# Reshaping an Antibody Interface on a DUF2442 Protein

The surface covered by this antibody Fv combined the target's amino-terminal segment, an acidic loop, and short helices bearing hydrophobic and polar side chains. The target was a DUF2442 domain-containing protein from the Terrabacteria group, or possibly one domain of it.

Target sequence: MEYLPCVVQALAGDDFTVYAYFSDGSVRRADIKPLIEQGGVFAQLSDEDFFSSRLTVMNGAVAWDVAGNHDETSCVDLDPWNMYETCECVADPLAEDAA

Starting antibody: VH: DVQLQESGPSLVKPSQTLSLTCSVTGDSISRGIWSWIRKFPGNRLEYMGYVNYLGNTYYNPSLKSRISITRDTSKNQYYLDLNSVTTEDTATYYCANYSYGYWGQGTLVTVSA VL: DIVLTQSPATLSVTPGNSVSLSCRASQSVLMSLHWYQQKSHESPRLLIKYISELESGIPSRFSGSGSGTDFTLSINSVETEDFGMYFCQQRIIRPATFGGGTKLEIK

Backbone model:
């Protein structure tokens, strides 16, 4: 049976990048720019300051609290299974900063 | 190897709570993510939510405060409670693992006075 | 929510012929598009994940293609066991959503 760690922390990087920290200790990097550029629900994240300031974790997933009220029904979120399976596993960017 | 089986009443009255059980054999529900999906008359499928290996849940916003998914790892079962049902909740209910490689057989629940 | 529109709603085919089923998303789902088969009185069965990855045990006459918002499930030389419902699913954004389905039936 497949094991899926949940997201415990999300960190905004440069140029619409997200680092998702999973409960198994791994870190995934996702480039959100293609989703933003193709429109849809992600188009509202096209301002980099808004992208960074609304980024959070909700119910084990990377999410954007676009309404600013922590309402799950108003969030844009990414499926953690899709992220864990398809996004690049990377070194912890905060450990690199600490070096 | 992994088998899921839904059980519960086939008829529920409006305003009551629809309660279903998924019994899992061949794997432990203390690992992985365990979902509920329903199929309405007319073949529309709706993802309802899950419970994961930590006991955390995700619910479809369309079901908001009406839905509760719980588990009992000692029985290797997880559960769906859907409150305040109406005839629009008539559907075939499936349990499934999160990768959707394993599904239960489905159970038809009719909501009728 | 991301809406998936499947066409045609019903497809009649003589066994031995090939068919293509369409799924269109209301916005990009990148590669997170999956296909399920459901035969009468059975539960859904995963056929293809991530556009084109065939699940173990699925015959090679099934294939998937597409990108972004437009996706196709193809069945080369349809067999009688292939008749039933076919659903596409996106999993880029929660909640996962399904298309309305295409019924594949004998002509």
């Amino acid at each position: 049976m497949e094991y899926l760690p949940c997201v415990v922390q999300a960190l905004a990087g440069d140029d619409f990048t997200v680092y998702a920290y999973f409960s198994d200790g791994s870190v995934r990097r996702a480039d959100i720019k293609p989703l933003i550029e193709q429109g849809g629900v992600f188009a509202q994240l096209s301002d980099e300051d808004f992208f960074s300031s609304r980024l959070t974790v909700m119910n084990g997933a990377v999410a954007w609290d676009v309404a600013g009220n922590h309402d799950e029904t108003s969030c844009v979120d990414l499926d953690p299974w899709n992220m864990y399976e398809t996004c690049e596993c990377v070194a912890d960017p905060l450990a690199e900063d600490a070096a | 190897d992994v088998q899921l089986q839904e059980s519960g009443p086939s008829l529920v009255k409006p305003s009551q709570t629809l309660s279903l059980t998924c019994s899992v054999t061949g794997d432990s529900i203390s690992r992985g993510i365990w979902s509920w999906i329903r199929k309405f008359p007319g073949n529309r499928l709706e993802y309802m939510g899950y419970v994961n290996y930590l006991g955390n849940t995700y619910y479809n916003p369309s079901l908001k405060s009406r839905i509760s998914i719980t588990r009992d790892t000692s029985k290797n079962q997880y559960y769906l409670d859907l409150n305040s049902v109406t005839t629009e909740d008539t559907a075939t209910y499936y349990c499934a693992n999160y990768s959707y490689g394993y599904w239960g057989q489905g159970t038809l629940v009719t909501v009728s006075a | 929510d991301i809406v998936l529109t499947q066409s045609p709603a019903t497809l009649s085919v003589t066994p031995g012929n090939s068919v293509s089923l369409s799924c269109r998303a209301s916005q990009s789902v990148l590669m997170s598009l999956h296909w399920y088969q459901q035969k009468s009185h059975e539960s859904p069965r995963l056929l293809i994940k991530y556009i084109s990855e065939l699940e173990s045990g699925i015959p090679s006459r099934f294939s998937g293609s597409g990108s972004g918002t437009d996706f196709t499930l193809s069945i080369n030389s349809v067999e009688t066991e292939d008749f039933g419902m076919y659903f596409c699913q996106q999993r880029i954004i929660r909640p996962a959503t399904f298309g309305g389905g295409t019924k594949l039936e004998i002509k």

Every structure and binding effect described here was computed, not measured. Numbering runs sequentially along each chain. Antibody residues are marked heavy or light, and unmarked residues belong to the target. Each mutant was built from and compared with the template, the best design up to that point, which changed only where stated.

## 1. Light Arg91→Phe

Light Arg91, in CDR-L3, formed a salt bridge with Asp79 and lay against Trp81. Its replacement by phenylalanine was predicted to be deleterious. The mutant could not be placed reliably on the target, but a rigid, uncharged ring was plausibly a poor neighbor for the aspartate.

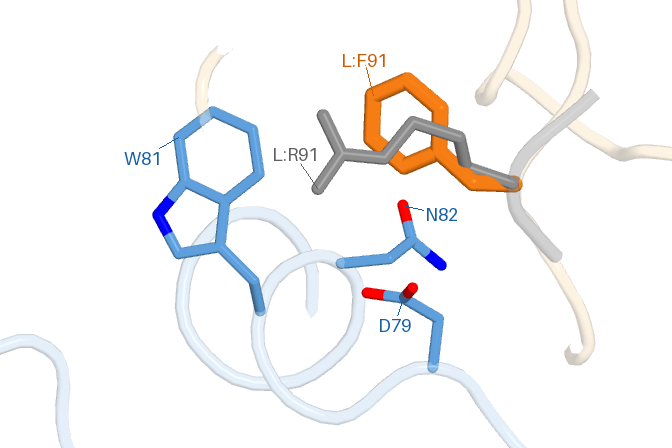
Light Arg91→Phe beside Asp79, Trp81 and Asn82, with the old side chain gray, the new one orange and the target blue. These views use one predicted model apiece and draw its polar contacts as dashes; the discussion ignores those that don't recur across predictions.

## 2. Heavy Ile29→Val

Heavy Ile29, in CDR-H1, made no consistent contact with the target. Shortening it was predicted to be neutral. Valine also stayed clear, probably explaining the tolerance, although heavy Lys64 gained a salt bridge to Glu72 and heavy Tyr53 left Pro5.

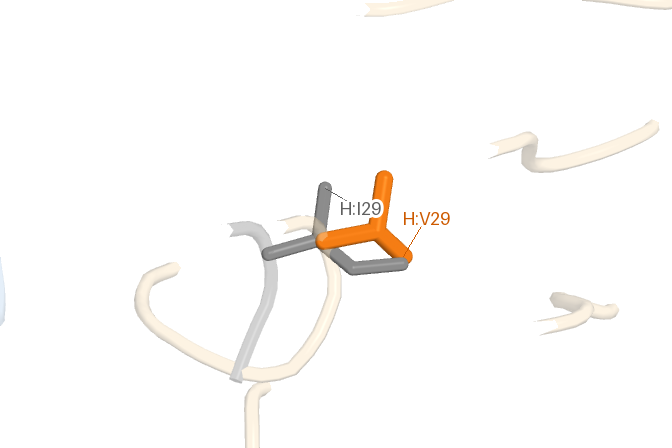
Heavy Ile29→Val, with no target residue near enough to draw.

## 3. Light Tyr50→Thr and Arg91→Tyr

Light Tyr50, in CDR-L2, rested on Thr86, near the contacts of light Arg91 with Asp79 and Trp81. The calculation strongly disfavored changing them together. No dependable binding geometry emerged, and the cost could not be divided between the two positions.

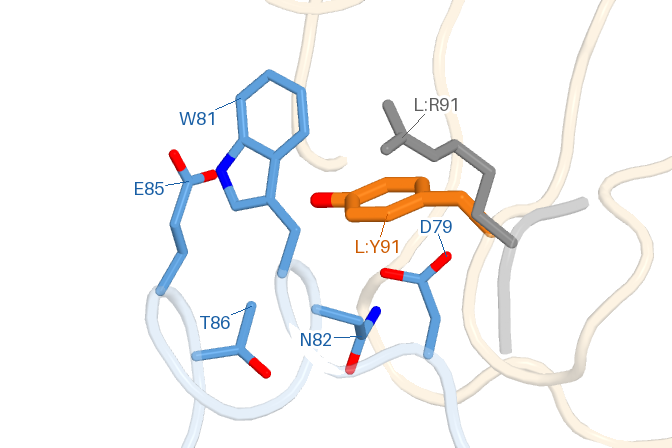
Light Arg91→Tyr near Asp79, Trp81, Asn82, Glu85 and Thr86.

## 4. Heavy Leu54→Gly and Tyr102→Ser, light Tyr50→Gly

Heavy Leu54 grazed Cys6, heavy Tyr102 had no regular partner, and light Tyr50 covered Thr86. This mutant was less likely to bind, by the model. Its placement was uncertain; removing three large side chains may have both reduced the contact surface and loosened the loops.

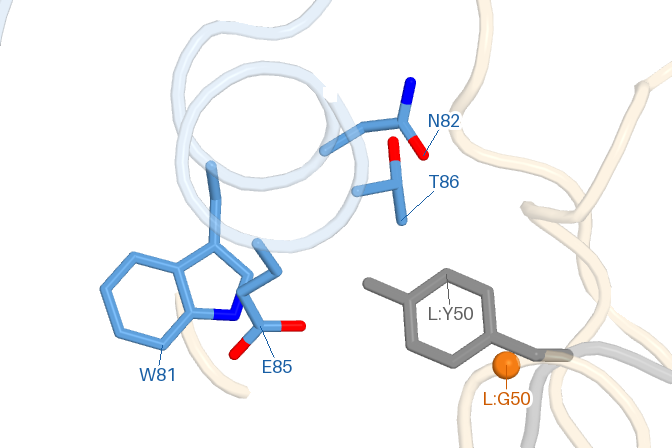
Light Tyr50→Gly near Trp81, Asn82, Glu85 and Thr86.

## 5. Heavy Ile33→Ala, light Arg94→Tyr

Heavy Ile33 touched Leu4. Light Arg94 lay along Asp77 and Asp79, formed a salt bridge and a backbone hydrogen bond with Asp77, and bonded to the backbones of Met58 and Asn59. The substitutions were expected to reduce affinity sharply. The complex could not be modelled with confidence, but tyrosine could hardly reproduce that charged network, and the smaller alanine may have added to the loss.

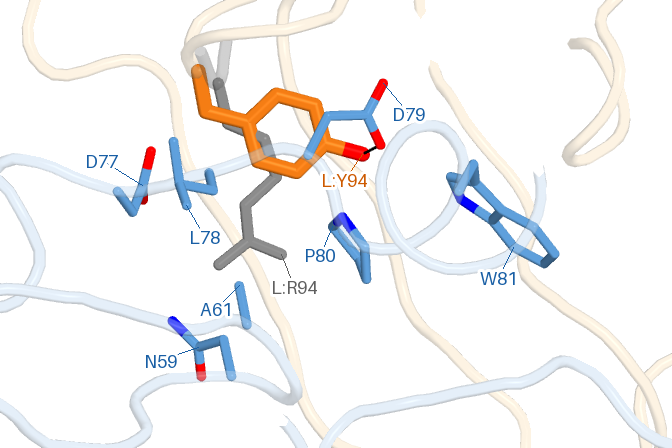
Light Arg94→Tyr near Asn59, Ala61 and the stretch from Asp77 to Trp81.

## 6. Light Tyr50→Arg, Arg91→Ser and Arg94→Leu

These residues supplied the contact with Thr86 and the salt bridges to Asp79 and Asp77, respectively. Replacing all three was predicted to destabilize the complex severely. No reliable structure resulted. Stripping both arginines from the acidic loop was a likely cause, and a new arginine elsewhere did not compensate.

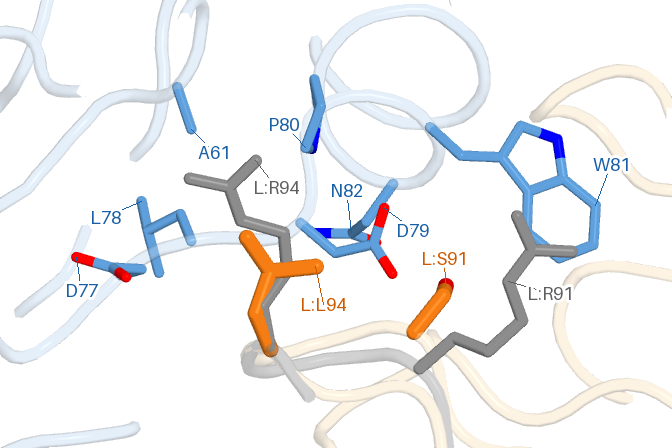
Light Arg94→Leu and Arg91→Ser near Ala61 and the stretch from Asp77 to Asn82.

## 7. Heavy Asn56→Pro

Heavy Asn56, in CDR-H2, had no lasting partner on the target. Proline was expected to enhance affinity greatly, and this mutant became the template. The ring settled against Cys6, Asn59 and Gly60, and light Arg94 reached Pro80, while heavy Tyr53 withdrew from Tyr3, Leu4 and Pro5. Proline probably provided a compact nonpolar surface while restricting the loop's backbone.

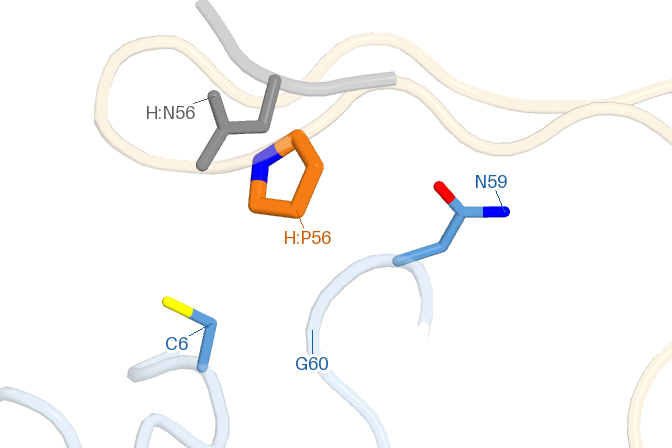
Heavy Asn56→Pro against Cys6, Asn59 and Gly60.

## 8. Heavy Arg31→Ser, light Leu30→Asp and Arg91→Asn

Heavy Arg31 brushed Met1, and light Leu30 lay against Leu35. In this template, light Arg91 only skimmed Asp79, Trp81 and Asn82. The calculation disfavored the combination. Heavy Ser31 met Met1 and light Asn91 hydrogen-bonded to Asn82, but light Asp30 lost Leu35. These contacts did not single out a cause.

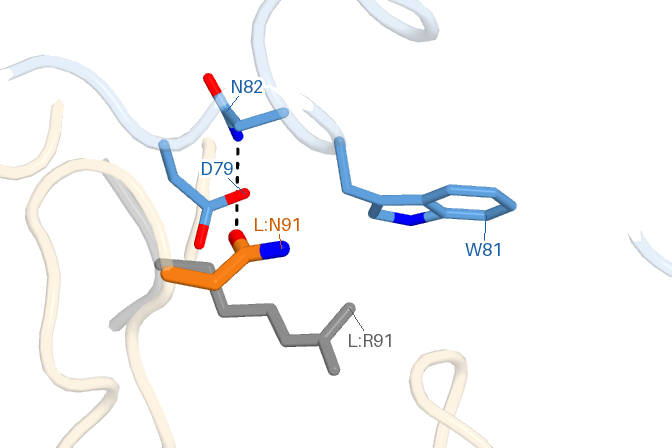
Light Arg91→Asn beside Asp79, Trp81 and Asn82.

## 9. Heavy Leu54→Tyr and Pro56→Glu, light Ile92→Phe

Heavy Leu54 now touched Tyr3, and heavy Pro56 met Cys6, Asn59 and Gly60. Light Ile92 contacted Leu35 and shared a backbone hydrogen bond with Asp79. By the model, the mutant was much less likely to bind.

Heavy Tyr54 moved to Cys6, and heavy Glu56 only grazed Asn59 and Gly60. Light Phe92 added Phe42 and Leu78, but light Gln27 lost Gly40 and light Ser28 lost Gln38. Losing the proline probably contributed heavily.

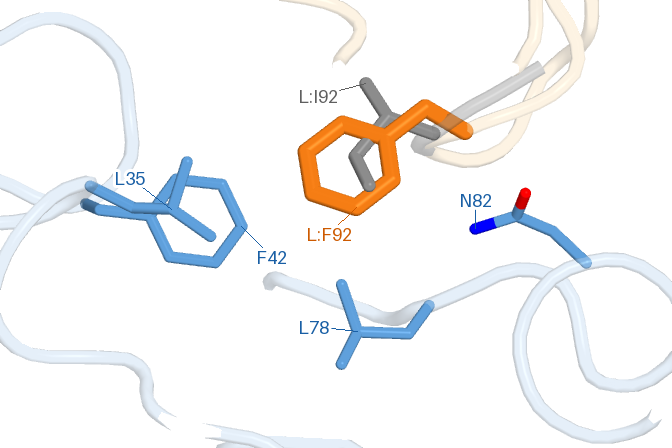
Light Ile92→Phe among Leu35, Phe42, Leu78 and Asn82.

## 10. Heavy Arg31→Ser, light Arg91→Asn and Ile92→Leu

Both arginines made only glancing contacts, whereas light Ile92 engaged Leu35 and the Asp79 backbone. Little change in affinity was expected. Heavy Ser31 remained peripheral, light Asn91 bonded to Asn82, and light Leu92 kept the isoleucine's contacts while adding Leu78. A positive charge at light position 91 thus seemed dispensable in this combination.

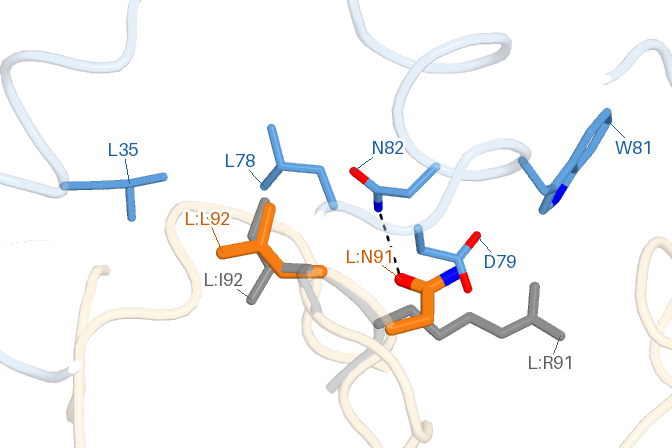
Light Ile92→Leu and Arg91→Asn near Leu35, Leu78, Asp79, Trp81 and Asn82.

## 11. Heavy Pro56→Asn, light Ile92→Phe

Heavy Pro56 covered Cys6, Asn59 and Gly60, and light Ile92 adjoined Leu35 and Asp79. This pair of substitutions was predicted to be highly deleterious. Heavy Asn56 disengaged, which may have been enough to explain the result. Light Phe92 again reached Phe42 and Leu78 as the Gln38 and Gly40 contacts vanished, hinting that its bulk displaced CDR-L1.

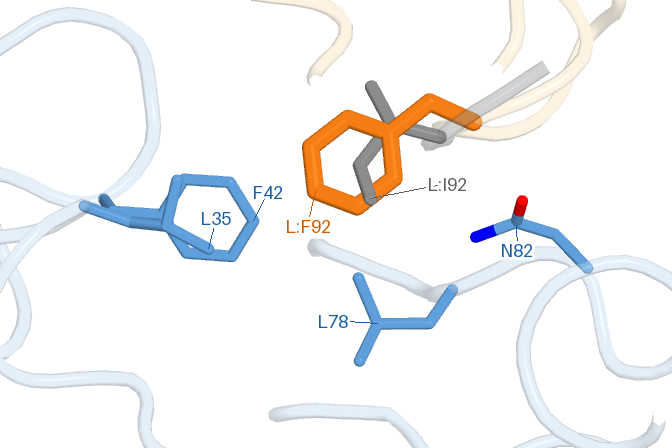
Light Ile92→Phe with Leu35, Phe42, Leu78 and Asn82.

## 12. Heavy Arg31→Ser, light Arg91→Tyr and Ile93→Leu

Light Ile93 leaned on Phe42, while the two arginines sat loosely by Met1 and around Trp81, respectively. A large loss of affinity was predicted. Heavy Ser31 left the target, and light Leu93 retained Phe42. Light Tyr91 contacted Asp79, Trp81 and Asn82 and bonded to Glu85, but light Arg94 lost its backbone hydrogen bond to Asp77. The ring may have shifted CDR-L3, a reminder that extra contacts need not mean a better fit.

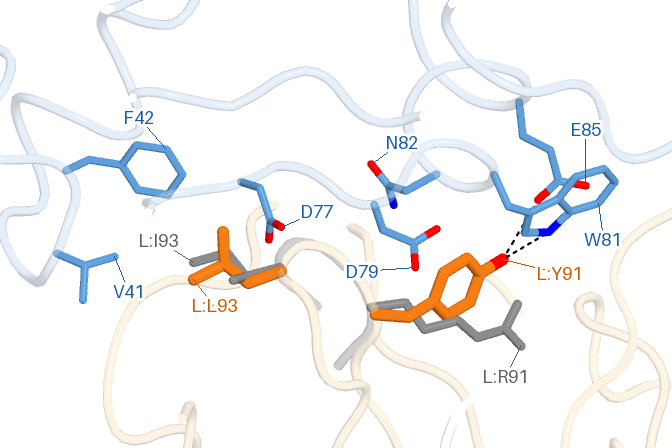
Light Arg91→Tyr and Ile93→Leu near Val41, Phe42, Asp77, Asp79, Trp81 and Glu85.

## 13. Heavy Leu54→Tyr, light Ile92→Leu and Ile93→Leu

The outgoing side chains touched Tyr3, Leu35 and Phe42, respectively. The calculation favored this mutant, which became the template. All three contacts survived, light Leu93 added Leu78, and heavy Pro61 met Glu72. The backbone of light Arg94 now bonded to the backbone of Asp77. Leucine, branching farther from the main chain than isoleucine, may have fitted this hydrophobic patch better, though no substitution could be credited alone.

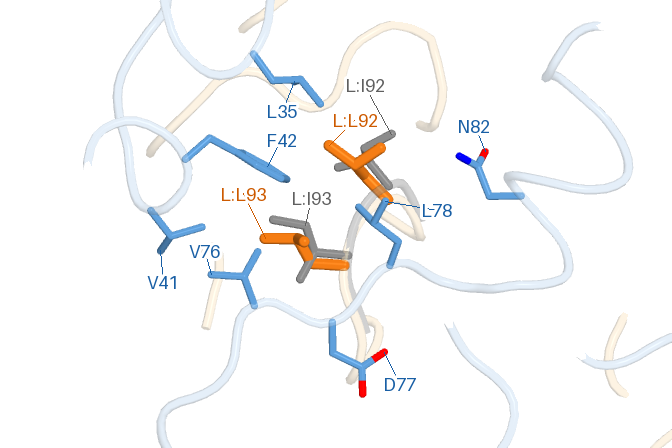
Light Ile92→Leu and Ile93→Leu near Leu35, Val41, Phe42, Val76, Asp77 and Leu78.

## 14. Light Tyr50→Asn

In this template, light Tyr50 hydrogen-bonded to Glu85 as well as covering Thr86. Asparagine was predicted to destabilize the complex. It made only faint contact with Asn82 and Thr86, apparently lacking the reach and broad face that let tyrosine engage this helix.

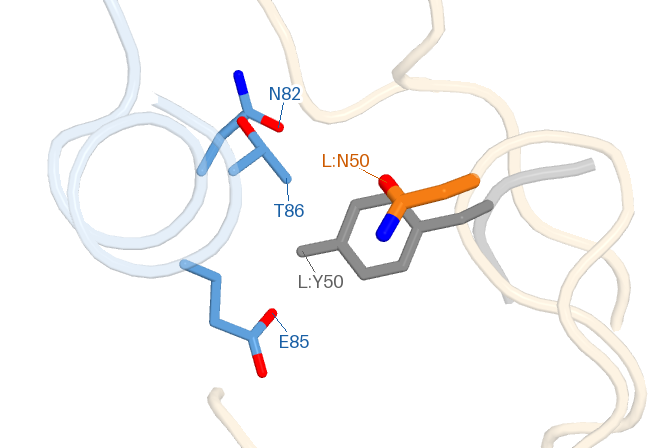
Light Tyr50→Asn facing Asn82, Glu85 and Thr86.

## 15. Light Ser28→Asn

Light Ser28, in CDR-L1, nestled against Gln38 and hydrogen-bonded to it. The model found the asparagine mutant less likely to bind. The larger side chain touched both Leu35 and Gln38 but lost the hydrogen bond, suggesting that the short hydroxyl was better placed.

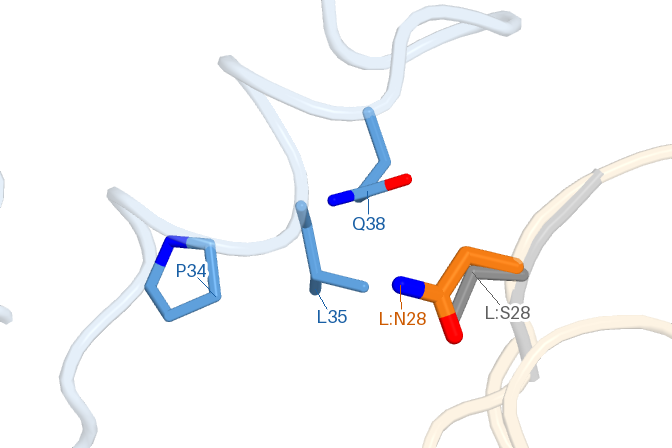
Light Ser28→Asn near Pro34, Leu35 and Gln38.

## 16. Heavy Pro56→Asn

Heavy Pro56 still lay against Cys6, Asn59 and Gly60. Restoring the original asparagine was expected to reduce affinity substantially. It found no stable partner, heavy Tyr54 shifted from Tyr3 to Cys6, and heavy Pro61 and Lys64 both lost Glu72. New hydrogen bonds from heavy Tyr50 and Tyr53 did not compensate. The proline therefore appeared to position its neighbors as well as make contacts itself.

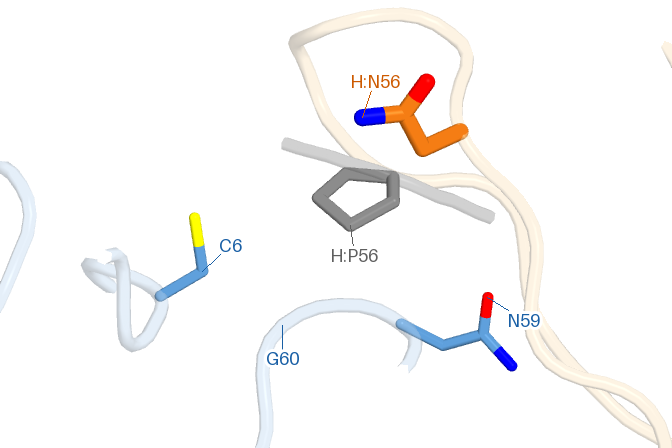
Heavy Pro56→Asn beside Cys6, Asn59 and Gly60.

## 17. Heavy Arg31→Ser, light Leu30→Asp

Heavy Arg31 now rested on Glu2, and light Leu30 on Leu35. Together the substitutions were predicted to be beneficial, and they were retained. Heavy Ser31 merely brushed Met1 and Glu2, light Asp30 grazed Leu35, and light Leu92 moved from Leu35 to Phe42. The contacts offered no clear explanation. Mutant 8 had carried this pair with light Asn91 on an earlier template, so its effect may have depended on context.

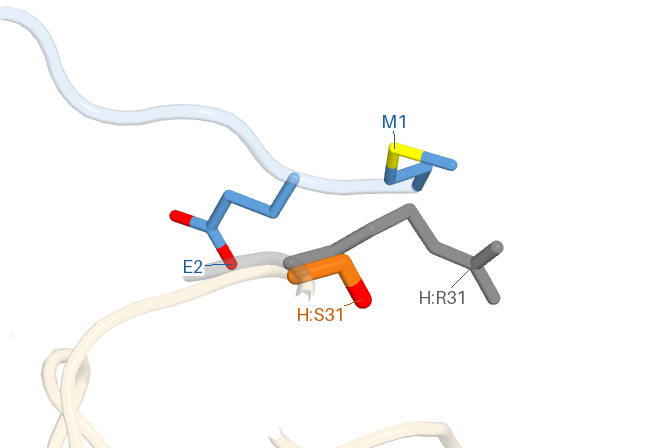
Heavy Arg31→Ser near Met1 and Glu2.

## The resulting design

Mutant 17 was the best overall, with a confidently modelled interface and a predicted affinity far above that of the starting antibody. It carried heavy Ser31, Tyr54 and Pro56, with light Asp30, Leu92 and Leu93.

Final antibody: VH: DVQLQESGPSLVKPSQTLSLTCSVTGDSISSGIWSWIRKFPGNRLEYMGYVNYYGPTYYNPSLKSRISITRDTSKNQYYLDLNSVTTEDTATYYCANYSYGYWGQGTLVTVSA VL: DIVLTQSPATLSVTPGNSVSLSCRASQSVDMSLHWYQQKSHESPRLLIKYISELESGIPSRFSGSGSGTDFTLSINSVETEDFGMYFCQQRLLRPATFGGGTKLEIK

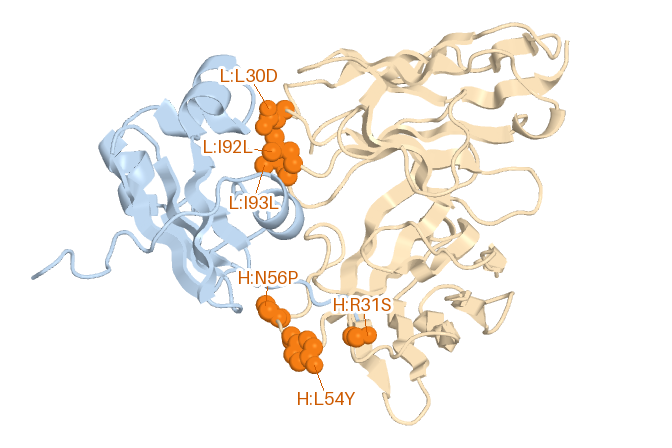
The final complex, with the target pale blue, the antibody pale orange and the substituted side chains as orange spheres.

## What the target wanted

Most clearly, the predictions favored proline at heavy position 56, against Cys6, Asn59 and Gly60. Single substitutions also supported a long aromatic hydrogen-bond donor at light 50, facing Glu85 and Thr86, and a small hydroxyl at light 28, beside Gln38.

At the acidic loop, the favored designs kept light Arg94 paired with Asp77, heavy Tyr98 bonded to Asp79, and light Arg91 near Trp81. Leucines at light 92 and 93 suited Phe42, and heavy Tyr54 met Tyr3, although these three were favored as a group. Heavy Ile33 on Leu4 and heavy Lys64 opposite Glu72 extended the interface.

The calculations argued against polar replacements for heavy Pro56, shrinking light Tyr50, and aromatic rings at light 91. Placing phenylalanine at light 92 and removing light Arg94 also appeared unwise, though each was tested only alongside other substitutions.